# Editing an antibody Fv against a DUF86 domain-containing protein

The target, a DUF86 domain-containing protein from Bacillota: MKEHERNARILSSIISYCEQIDTTVRHFGKEYKIFLNNPIYRNAVSLCILQIGEQVGHLSDNFKLLHKEIPWRDIKLMRNIVAHRYGTVDHSITWDVVENDIPALEAFCRNILKKES

The starting Fv, with VH and VL each numbered sequentially: VH: QVQLVQSGAEVKKPGSSVKVSCKASGGKLDFHGFSWVRQAPGQGLEWMGGIRISRGTTNYAQKFQGRVTITADESTSTAYMELSSLRSEDTAVYYCARVNPITNAAFFWGQGTLVTVSS VL: DIVMTQSPDSLAVSLGERATINCKSSQSLYSPQGVNDSLAWYQQKPGQPPKLLIYWGTVLNSGVPDRFSGSGSGTDFTLTISSLQAEDVAVYYCQQNADSIDTFGQGTKVEIK

A model of the two together, with the target as the first chain:
């Protein structure tokens, strides 16, 4: 599979996980208090964030250089926000990512795919 | 959820320095950036500089180069702006803003800090 | 530095009518990869910090009423309020964030006629 086609599949996968976060938020409720008090809700969102970080790690170096305005390293490292290495996660940080960063990342990925279609 | 709280108003003499703090609650500094923007009475917004902690970069508007220092303390989630060699025309409200790393736009703003420079 | 020039400096519009604000940059704000223009619009009411309305020239920020829209690309951008409300009386700023140094336009004051 050509590099361009592989990157497009990765972008589509990132979009799919962003959509799953949005679906999860609509299902449980768009309020931090609900998110804070529901571990099923938090686990669903956290899995999607982990997968987004994994997918970003598979994007080619050439693609990342062409789009260096996007903080690819920081997006990949978002998965550390939800990692339970010592049993503590600051859920306010996860919620901030859900509200403010996921929509922007989704829009960027869609714009790339739209331009190339 | 995300809230930026700035330090209180200050009155300064010409030639002195001021350091304004901006504490972010509900967020982590290492992913997002901060900008400092001032507004003199009756005037428009003026970008002073910004910091991107994850990139290790700090940038200043040419007008303030050499007089402004922008720093951040990740352990306290606090950004700082220090302006030296103050003049009366530095009298302004100083805003901090949290910058989204993907769009580079300022999604959250502090309440502003009035700095008055008078002899 | 990239210079941002807004027009008009002030604008008086009747309630329910359309308000149009223009912003011009001294250099193209368009990403060479064609995904966005590095242009944001802010609203500032007296005694308040600015509020982000639009990013990437055209994308409406969450919670902003859909009567606000952004258009244009490259060097010429427009903020439109389709039906002016009383709460829209404010100063509006464009901002470029295309390079490491950001700059604001001088602002446009919108008033009710």

All structures and outcomes here are computed predictions, and none has been checked by experiment.

1. VH R98T is expected to reduce affinity sharply. In the starting design, this CDR-H3 arginine forms a salt bridge with target D96. Threonine is short and uncharged, and with it the Fv cannot be placed reliably on the target, which suggests that the charge pair helps anchor the complex. The starting design remains the current lead.

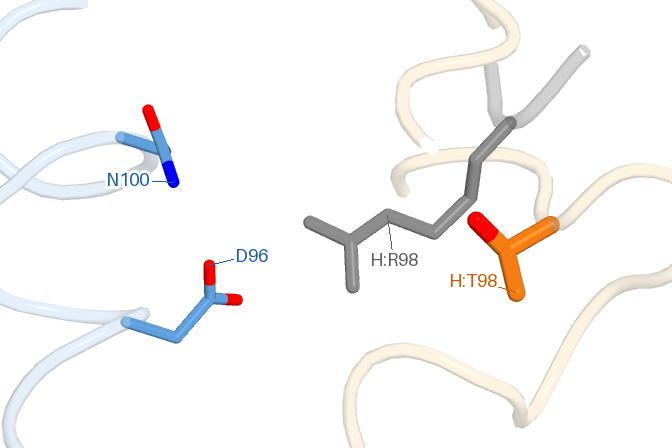
VH R98T beside target D96 and N100, with the old side chain in gray, the new one in orange and target residues in blue. Only one of the repeated predictions is pictured each time, with dashes for its possible hydrogen bonds; a bond that most other predictions lack is treated as absent in the text.

2. VH G27L + VH S54G scores about level with the current lead. In CDR-H1, leucine rests against target I93, which glycine only grazed. In CDR-H2, the serine's hydrogen bond to target D74 gives way to a backbone hydrogen bond to target R73, and VH R55 picks up contact with target P71. Gains and losses may simply cancel, and neither edit is kept.

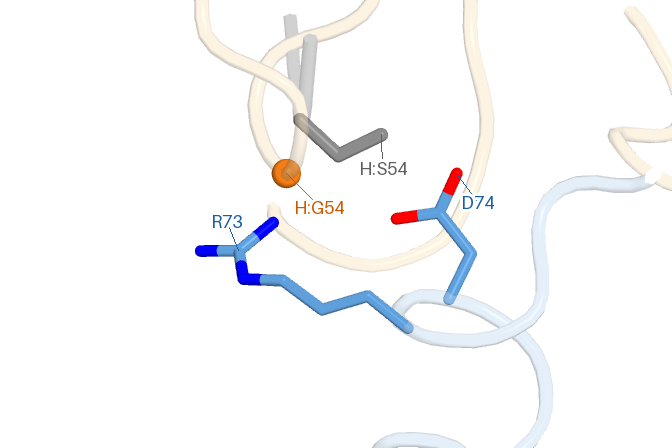
VH S54G with target R73 and D74.

3. VH K28D + VL Q33S leaves the prediction essentially unchanged. Aspartate at VH 28, in CDR-H1, lies against target I93 as lysine did. In CDR-L1, serine gives up glutamine's packing on target L66 and hydrogen bonds to target E69, while VL Y55 gains contact with target A104. The rearrangement brings no net benefit, so the current lead stays.

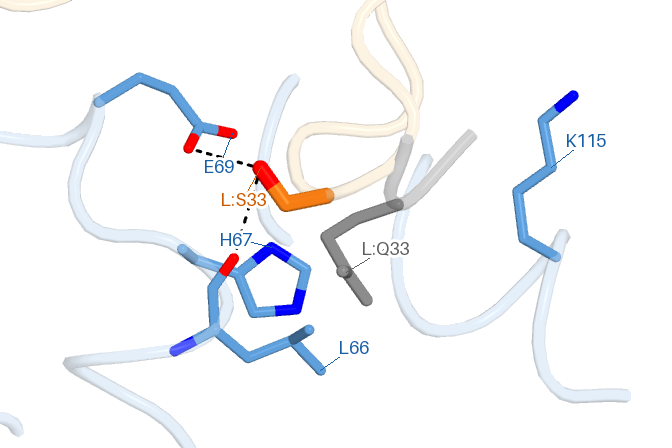
VL Q33S with target L66, H67, E69 and K115.

4. With VL Q33L, the design comes out far behind in the prediction. Since glutamine packs against target L66, a leucine might seem a natural partner, yet the model finds no dependable binding position. The target loop beside L66 is rich in charged residues and may prefer a polar neighbor, though there are no new contacts to confirm this. The edit is dropped.

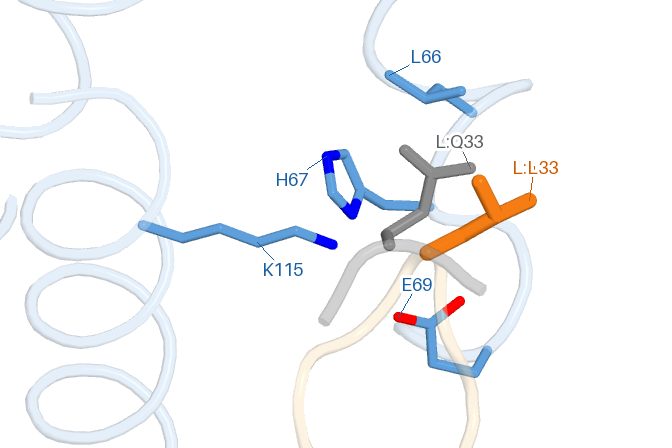
VL Q33L with target L66, H67, E69 and K115.

5. VL N36R is expected to give a weaker binder. The asparagine, in CDR-L1, has no consistent contact with the target in the starting design, whereas arginine forms a salt bridge with target E69. That looks like a gain, so the contacts do not explain the result. Confining a long, charged side chain here may cost more than the pairing returns. Asparagine stays.

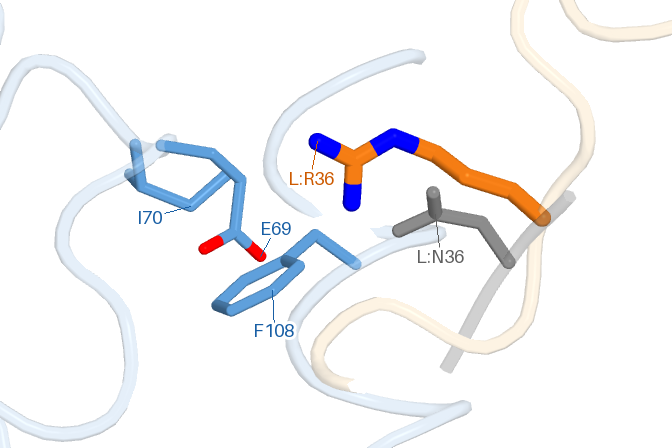
VL N36R with target E69, I70 and F108.

6. VH K28N + VL Q33S comes out ahead in the prediction. VH N28 keeps the contact with target I93 and adds a backbone hydrogen bond to target D96. VL S33 leaves target L66 to sit against H67 and hydrogen bond to E69, while VH I102 loses its packing on target D101. Variant 3 carried the same serine, so asparagine outperforms aspartate at VH 28, perhaps because a neutral residue sits more easily near the acidic D96. The serine's own contribution is unresolved. Both edits are carried into the current lead.

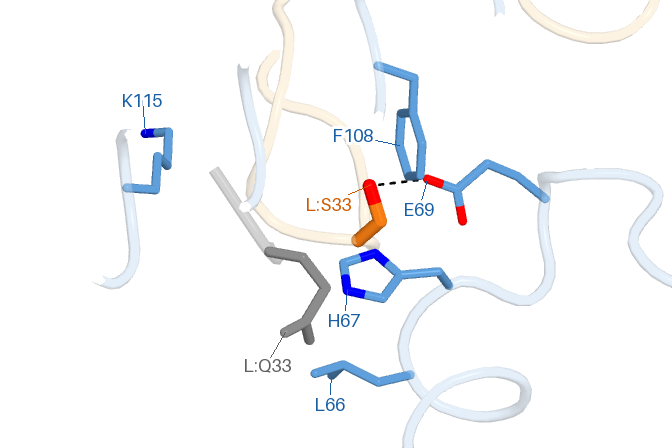
VL Q33S with target L66, H67, E69, F108 and K115.

7. VL N36Y makes no clear difference to the prediction. In the current lead, the asparagine now hydrogen bonds to target N111. Tyrosine instead lies against target E69 and F108 and hydrogen bonds to E69, but VL S33 loses its own bond to that glutamate. The target seems mostly to exchange one partner for another, and the edit is not kept.

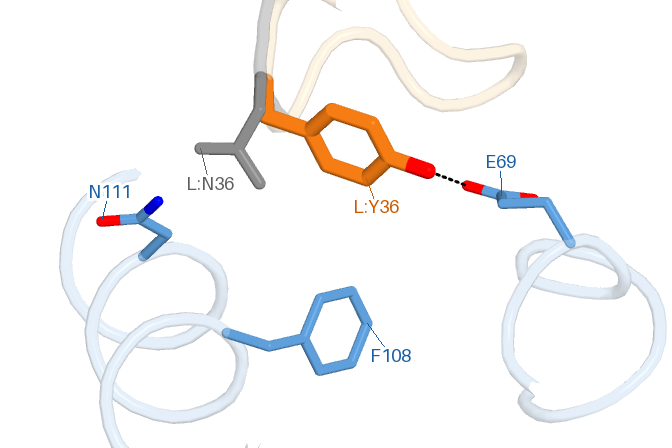
VL N36Y with target E69, F108 and N111.

8. VL N36L also scores on a par with the current lead. Leucine replaces the hydrogen bond to target N111 with packing against F108 and N111. VL S31 gains a hydrogen bond to target E69 and VH I102 regains target D101, but neighboring VL V35 loses contact with target F108. A nonpolar residue is tolerated here, though leucine may be crowding its neighbor. The current lead is unchanged.

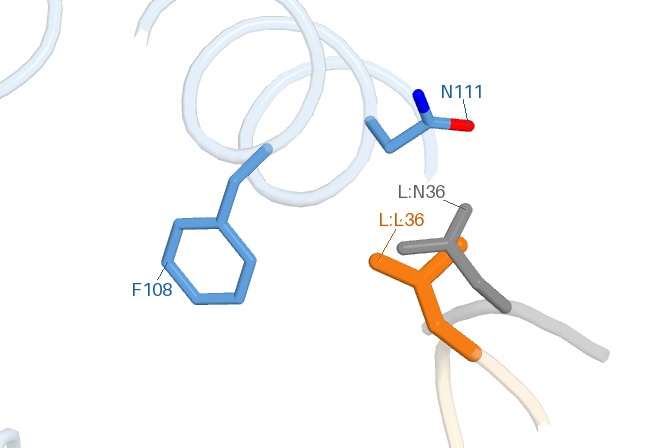
VL N36L with target F108 and N111.

9. A much weaker binder is expected from VL W56V. The CDR-L2 tryptophan covers A107 and F108 on a target helix, while valine makes no lasting contact. VL V35 also loses target F108, and VH N28 loses target I93. Valine is hydrophobic too, so the likely problem is size: it cannot span the surface that the broad indole ring covers. Tryptophan is retained.

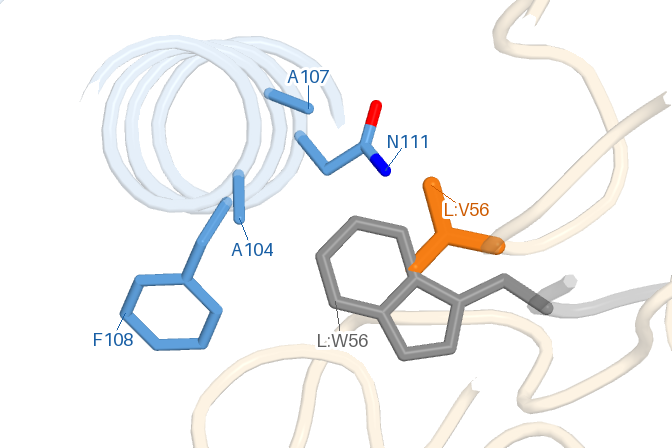
VL W56V with target A104, A107, F108 and N111.

10. VH P101I is expected to enhance affinity. The CDR-H3 proline packs against target P71, and isoleucine keeps that contact while extending to target D74. Nearby, VH I102 meets target D101 and VH F107 meets target N100. CDR-H1 adjusts as well: VH G27 gains a backbone hydrogen bond to target S92, while VH F31 loses target I75 and D101, and VH H32 loses its bond to D101. A larger nonpolar side chain and a less constrained backbone may let CDR-H3 settle more snugly. This variant becomes the current lead.

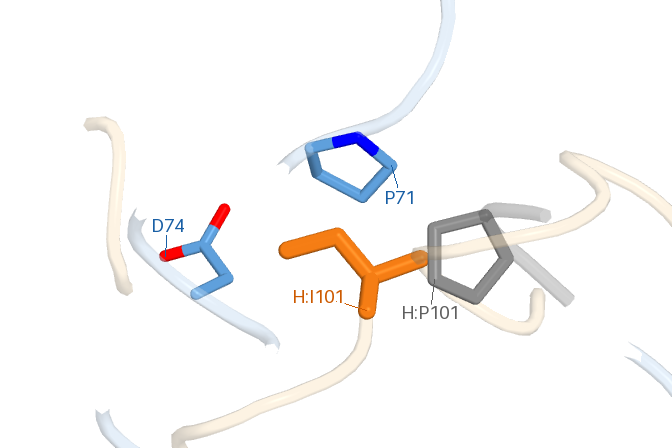
VH P101I with target P71 and D74.

11. VH G27R + VH F107Y scores below the current lead. Tyrosine in CDR-H3 contacts target N100 just as phenylalanine did. Arginine only brushes target I93, and the backbone bond from VH 27 to target S92 disappears. VH N28 loses target I93 and D96, and VL V59 loses target A107, although VH S54 bonds to target D74. Loosening of CDR-H1 is a plausible cause, but the edits are not tested separately here. Both are discarded.

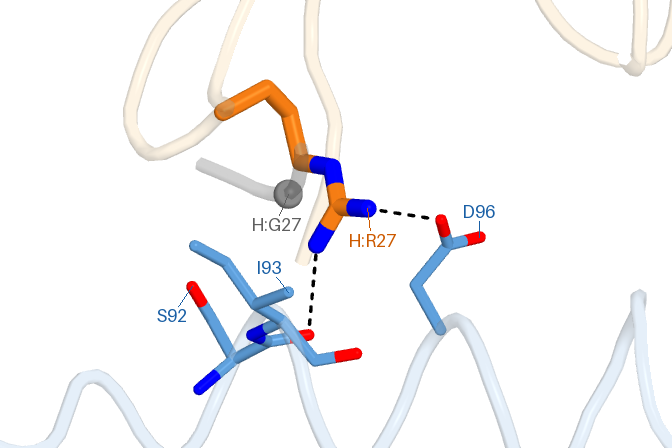
VH G27R with target S92, I93 and D96, the old binder superimposed on the new pose.

12. VL N36T + VL Y55Q falls behind in the prediction. In the current lead, VL N36 hydrogen bonds to target E69 and packs against E69 and F108, while the framework residue VL Y55 rests on target A104. Both replacements make only glancing contact. VH F31 shifts from target D74 to I81 and V97, and VH H32 bonds to target D101, but the backbone bonds from VH G27 and VH N28 are lost. Thinner packing from either edit could be responsible, and neither is kept.

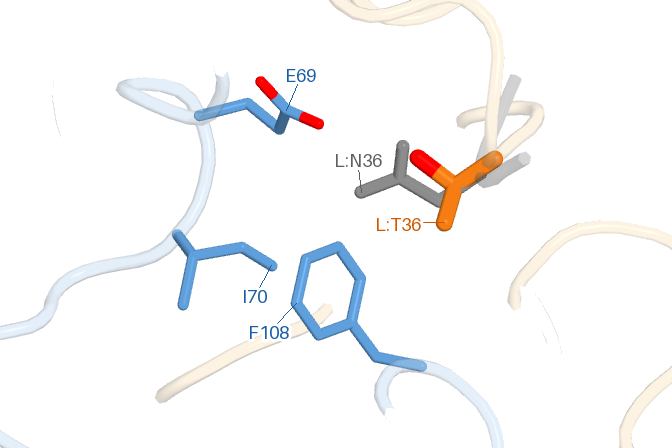
VL N36T with target E69, I70 and F108.

13. VH H32R is expected to reduce affinity. The CDR-H1 histidine sits at the edge of contact with target D96 and D101, and arginine forms salt bridges with both. CDR-H3 and VL W56 also gain contacts. However, the backbone bonds from VH G27 to target S92 and from VH N28 to target D96 vanish, along with VH F31's packing on target D74. The charge pairing appears to come at the expense of the loop's fit, so histidine stays.

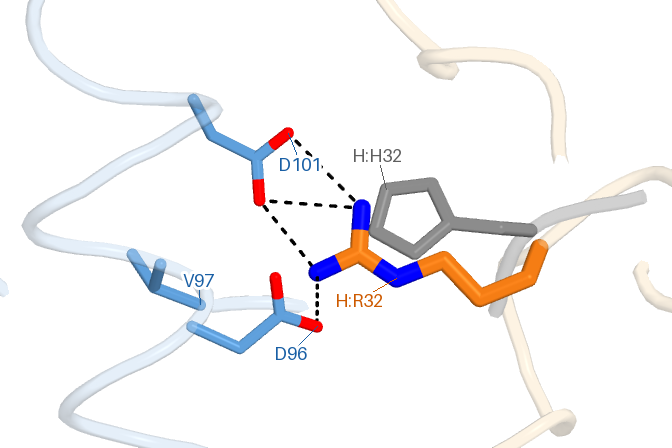
VH H32R with target D96, V97 and D101.

14. VL W56D scores far below the current lead. Tryptophan here lies across target I70, A104 and F108, a nonpolar patch that offers little to a small, charged residue, and aspartate makes no steady contact. VL Y55 and VL V59 also come away from target A104 and A107, despite some gains in CDR-H3. Together with variant 9, this points to a need for a large hydrophobic surface at VL 56. The edit is dropped.

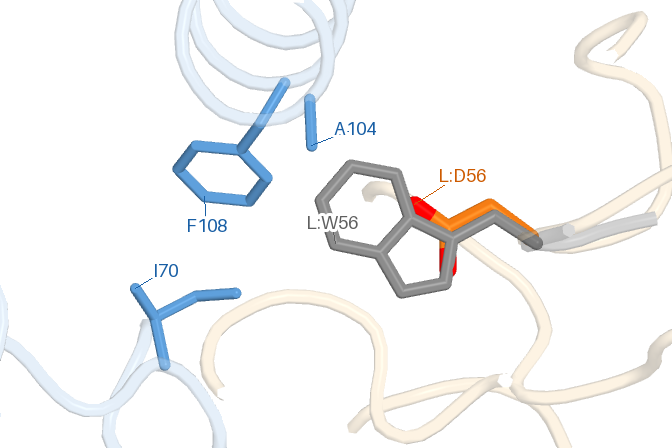
VL W56D with target I70, A104 and F108.

15. VH F31R is expected to leave affinity about where it is. The CDR-H1 phenylalanine packs against target D74 and M78, whereas arginine forms a salt bridge with target D101. VH N100 gains a hydrogen bond to the backbone of target N100, and VL V35 loses target F108. Packing and charge pairing seem roughly interchangeable at this position, and the current lead keeps phenylalanine.

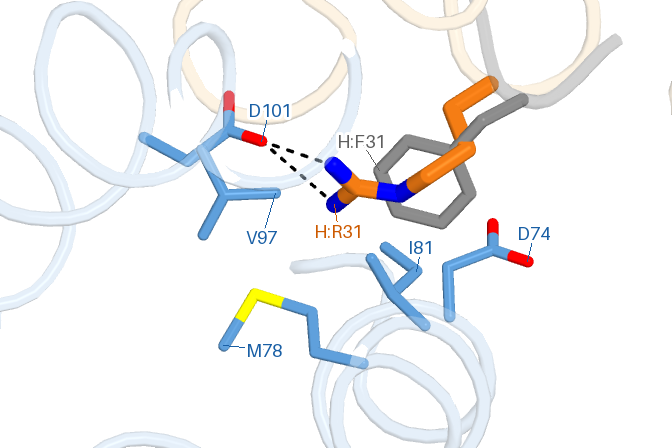
VH F31R with target D74, M78, I81, V97 and D101.

16. VL N36V is expected to be a stronger binder. Valine keeps asparagine's packing against target F108 but gives up target E69, which now hydrogen bonds to VL S31. VH I101 loses contact with target D74. A compact nonpolar side chain may suit F108 while leaving E69 to the loop's serines. Leucine produced a similar pattern without a gain in an earlier background, so the contacts are only a partial explanation. The edit joins the current lead.

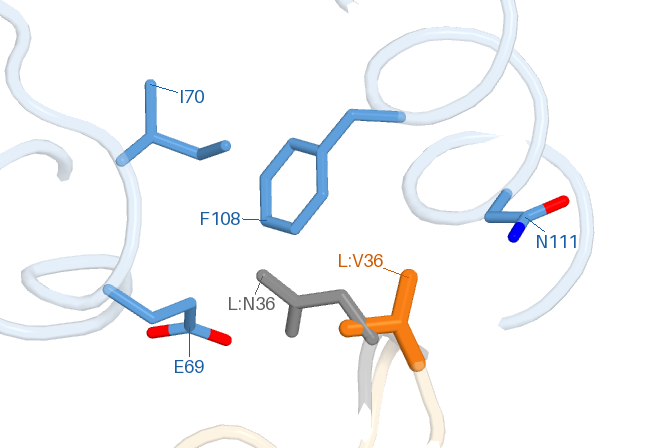
VL N36V with target E69, I70, F108 and N111.

17. VH G27K comes out behind in the prediction. Lysine only skims target D90 and I93, and the backbone bond to target S92 is lost. So are VH N28's bond to target D96 and VH F108's packing on target N100. This resembles variant 11 and suggests that a long, positive side chain unsettles CDR-H1. Glycine may not be essential, since leucine was tolerated in variant 2, before either backbone bond had formed. The edit is not kept.

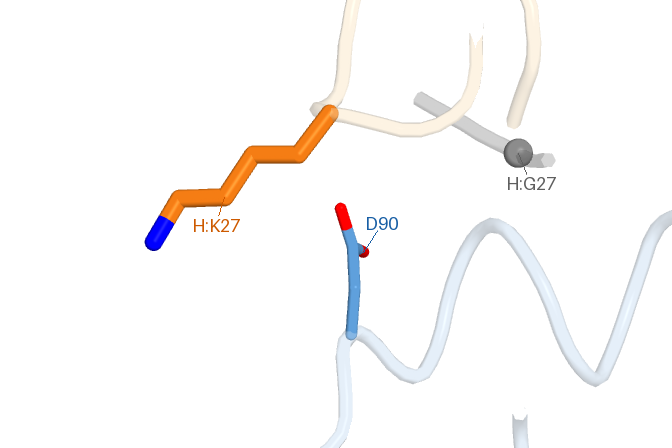
VH G27K with target D90, the old binder superimposed on the new pose.

The best design overall is variant 16, which carries VH K28N + VH P101I + VL Q33S + VL N36V. It comes out far ahead of the starting design in the prediction, and its interface is modelled with confidence.

The final sequence: VH: QVQLVQSGAEVKKPGSSVKVSCKASGGNLDFHGFSWVRQAPGQGLEWMGGIRISRGTTNYAQKFQGRVTITADESTSTAYMELSSLRSEDTAVYYCARVNIITNAAFFWGQGTLVTVSS VL: DIVMTQSPDSLAVSLGERATINCKSSQSLYSPSGVVDSLAWYQQKPGQPPKLLIYWGTVLNSGVPDRFSGSGSGTDFTLTISSLQAEDVAVYYCQQNADSIDTFGQGTKVEIK

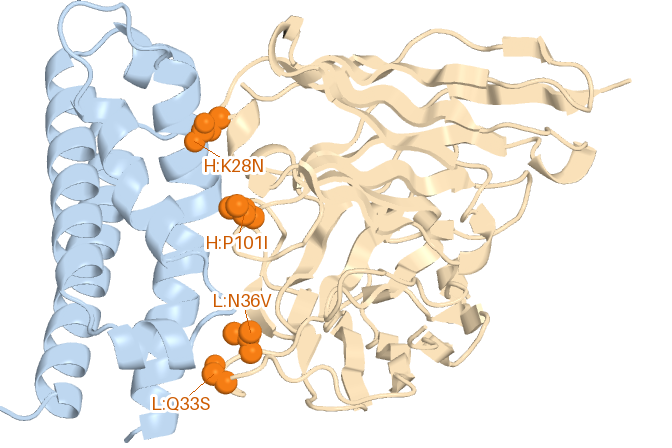
The final complex, with the target in pale blue, the binder in pale orange and side chains that differ from the start as orange spheres.

For this target, the predictions favor keeping arginine at VH 98 to pair with target D96, and the large aromatic tryptophan at VL 56 to cover target I70, A104 and F108. Around these, they favor nonpolar packing: isoleucines at VH 101 and VH 102 against target P71, and compact valines at VL 35 and VL 36 against target F108.

The polar contacts they favor come from small, neutral residues. VH G27 and VH N28 make backbone hydrogen bonds to target S92 and D96, VH N100 bonds to target D101, and VL S31 and VL S33 bond to target E69. VH 31 accepts either phenylalanine or arginine.

The predictions argue against shrinking VH R98 or VL W56, putting leucine at VL 33, or placing a long, positive side chain at VH 27. They also give no reason to add charge just because the target has acidic residues nearby: new salt bridges from VL 36, VH 32 and VH 31 all leave predicted affinity lower or unchanged.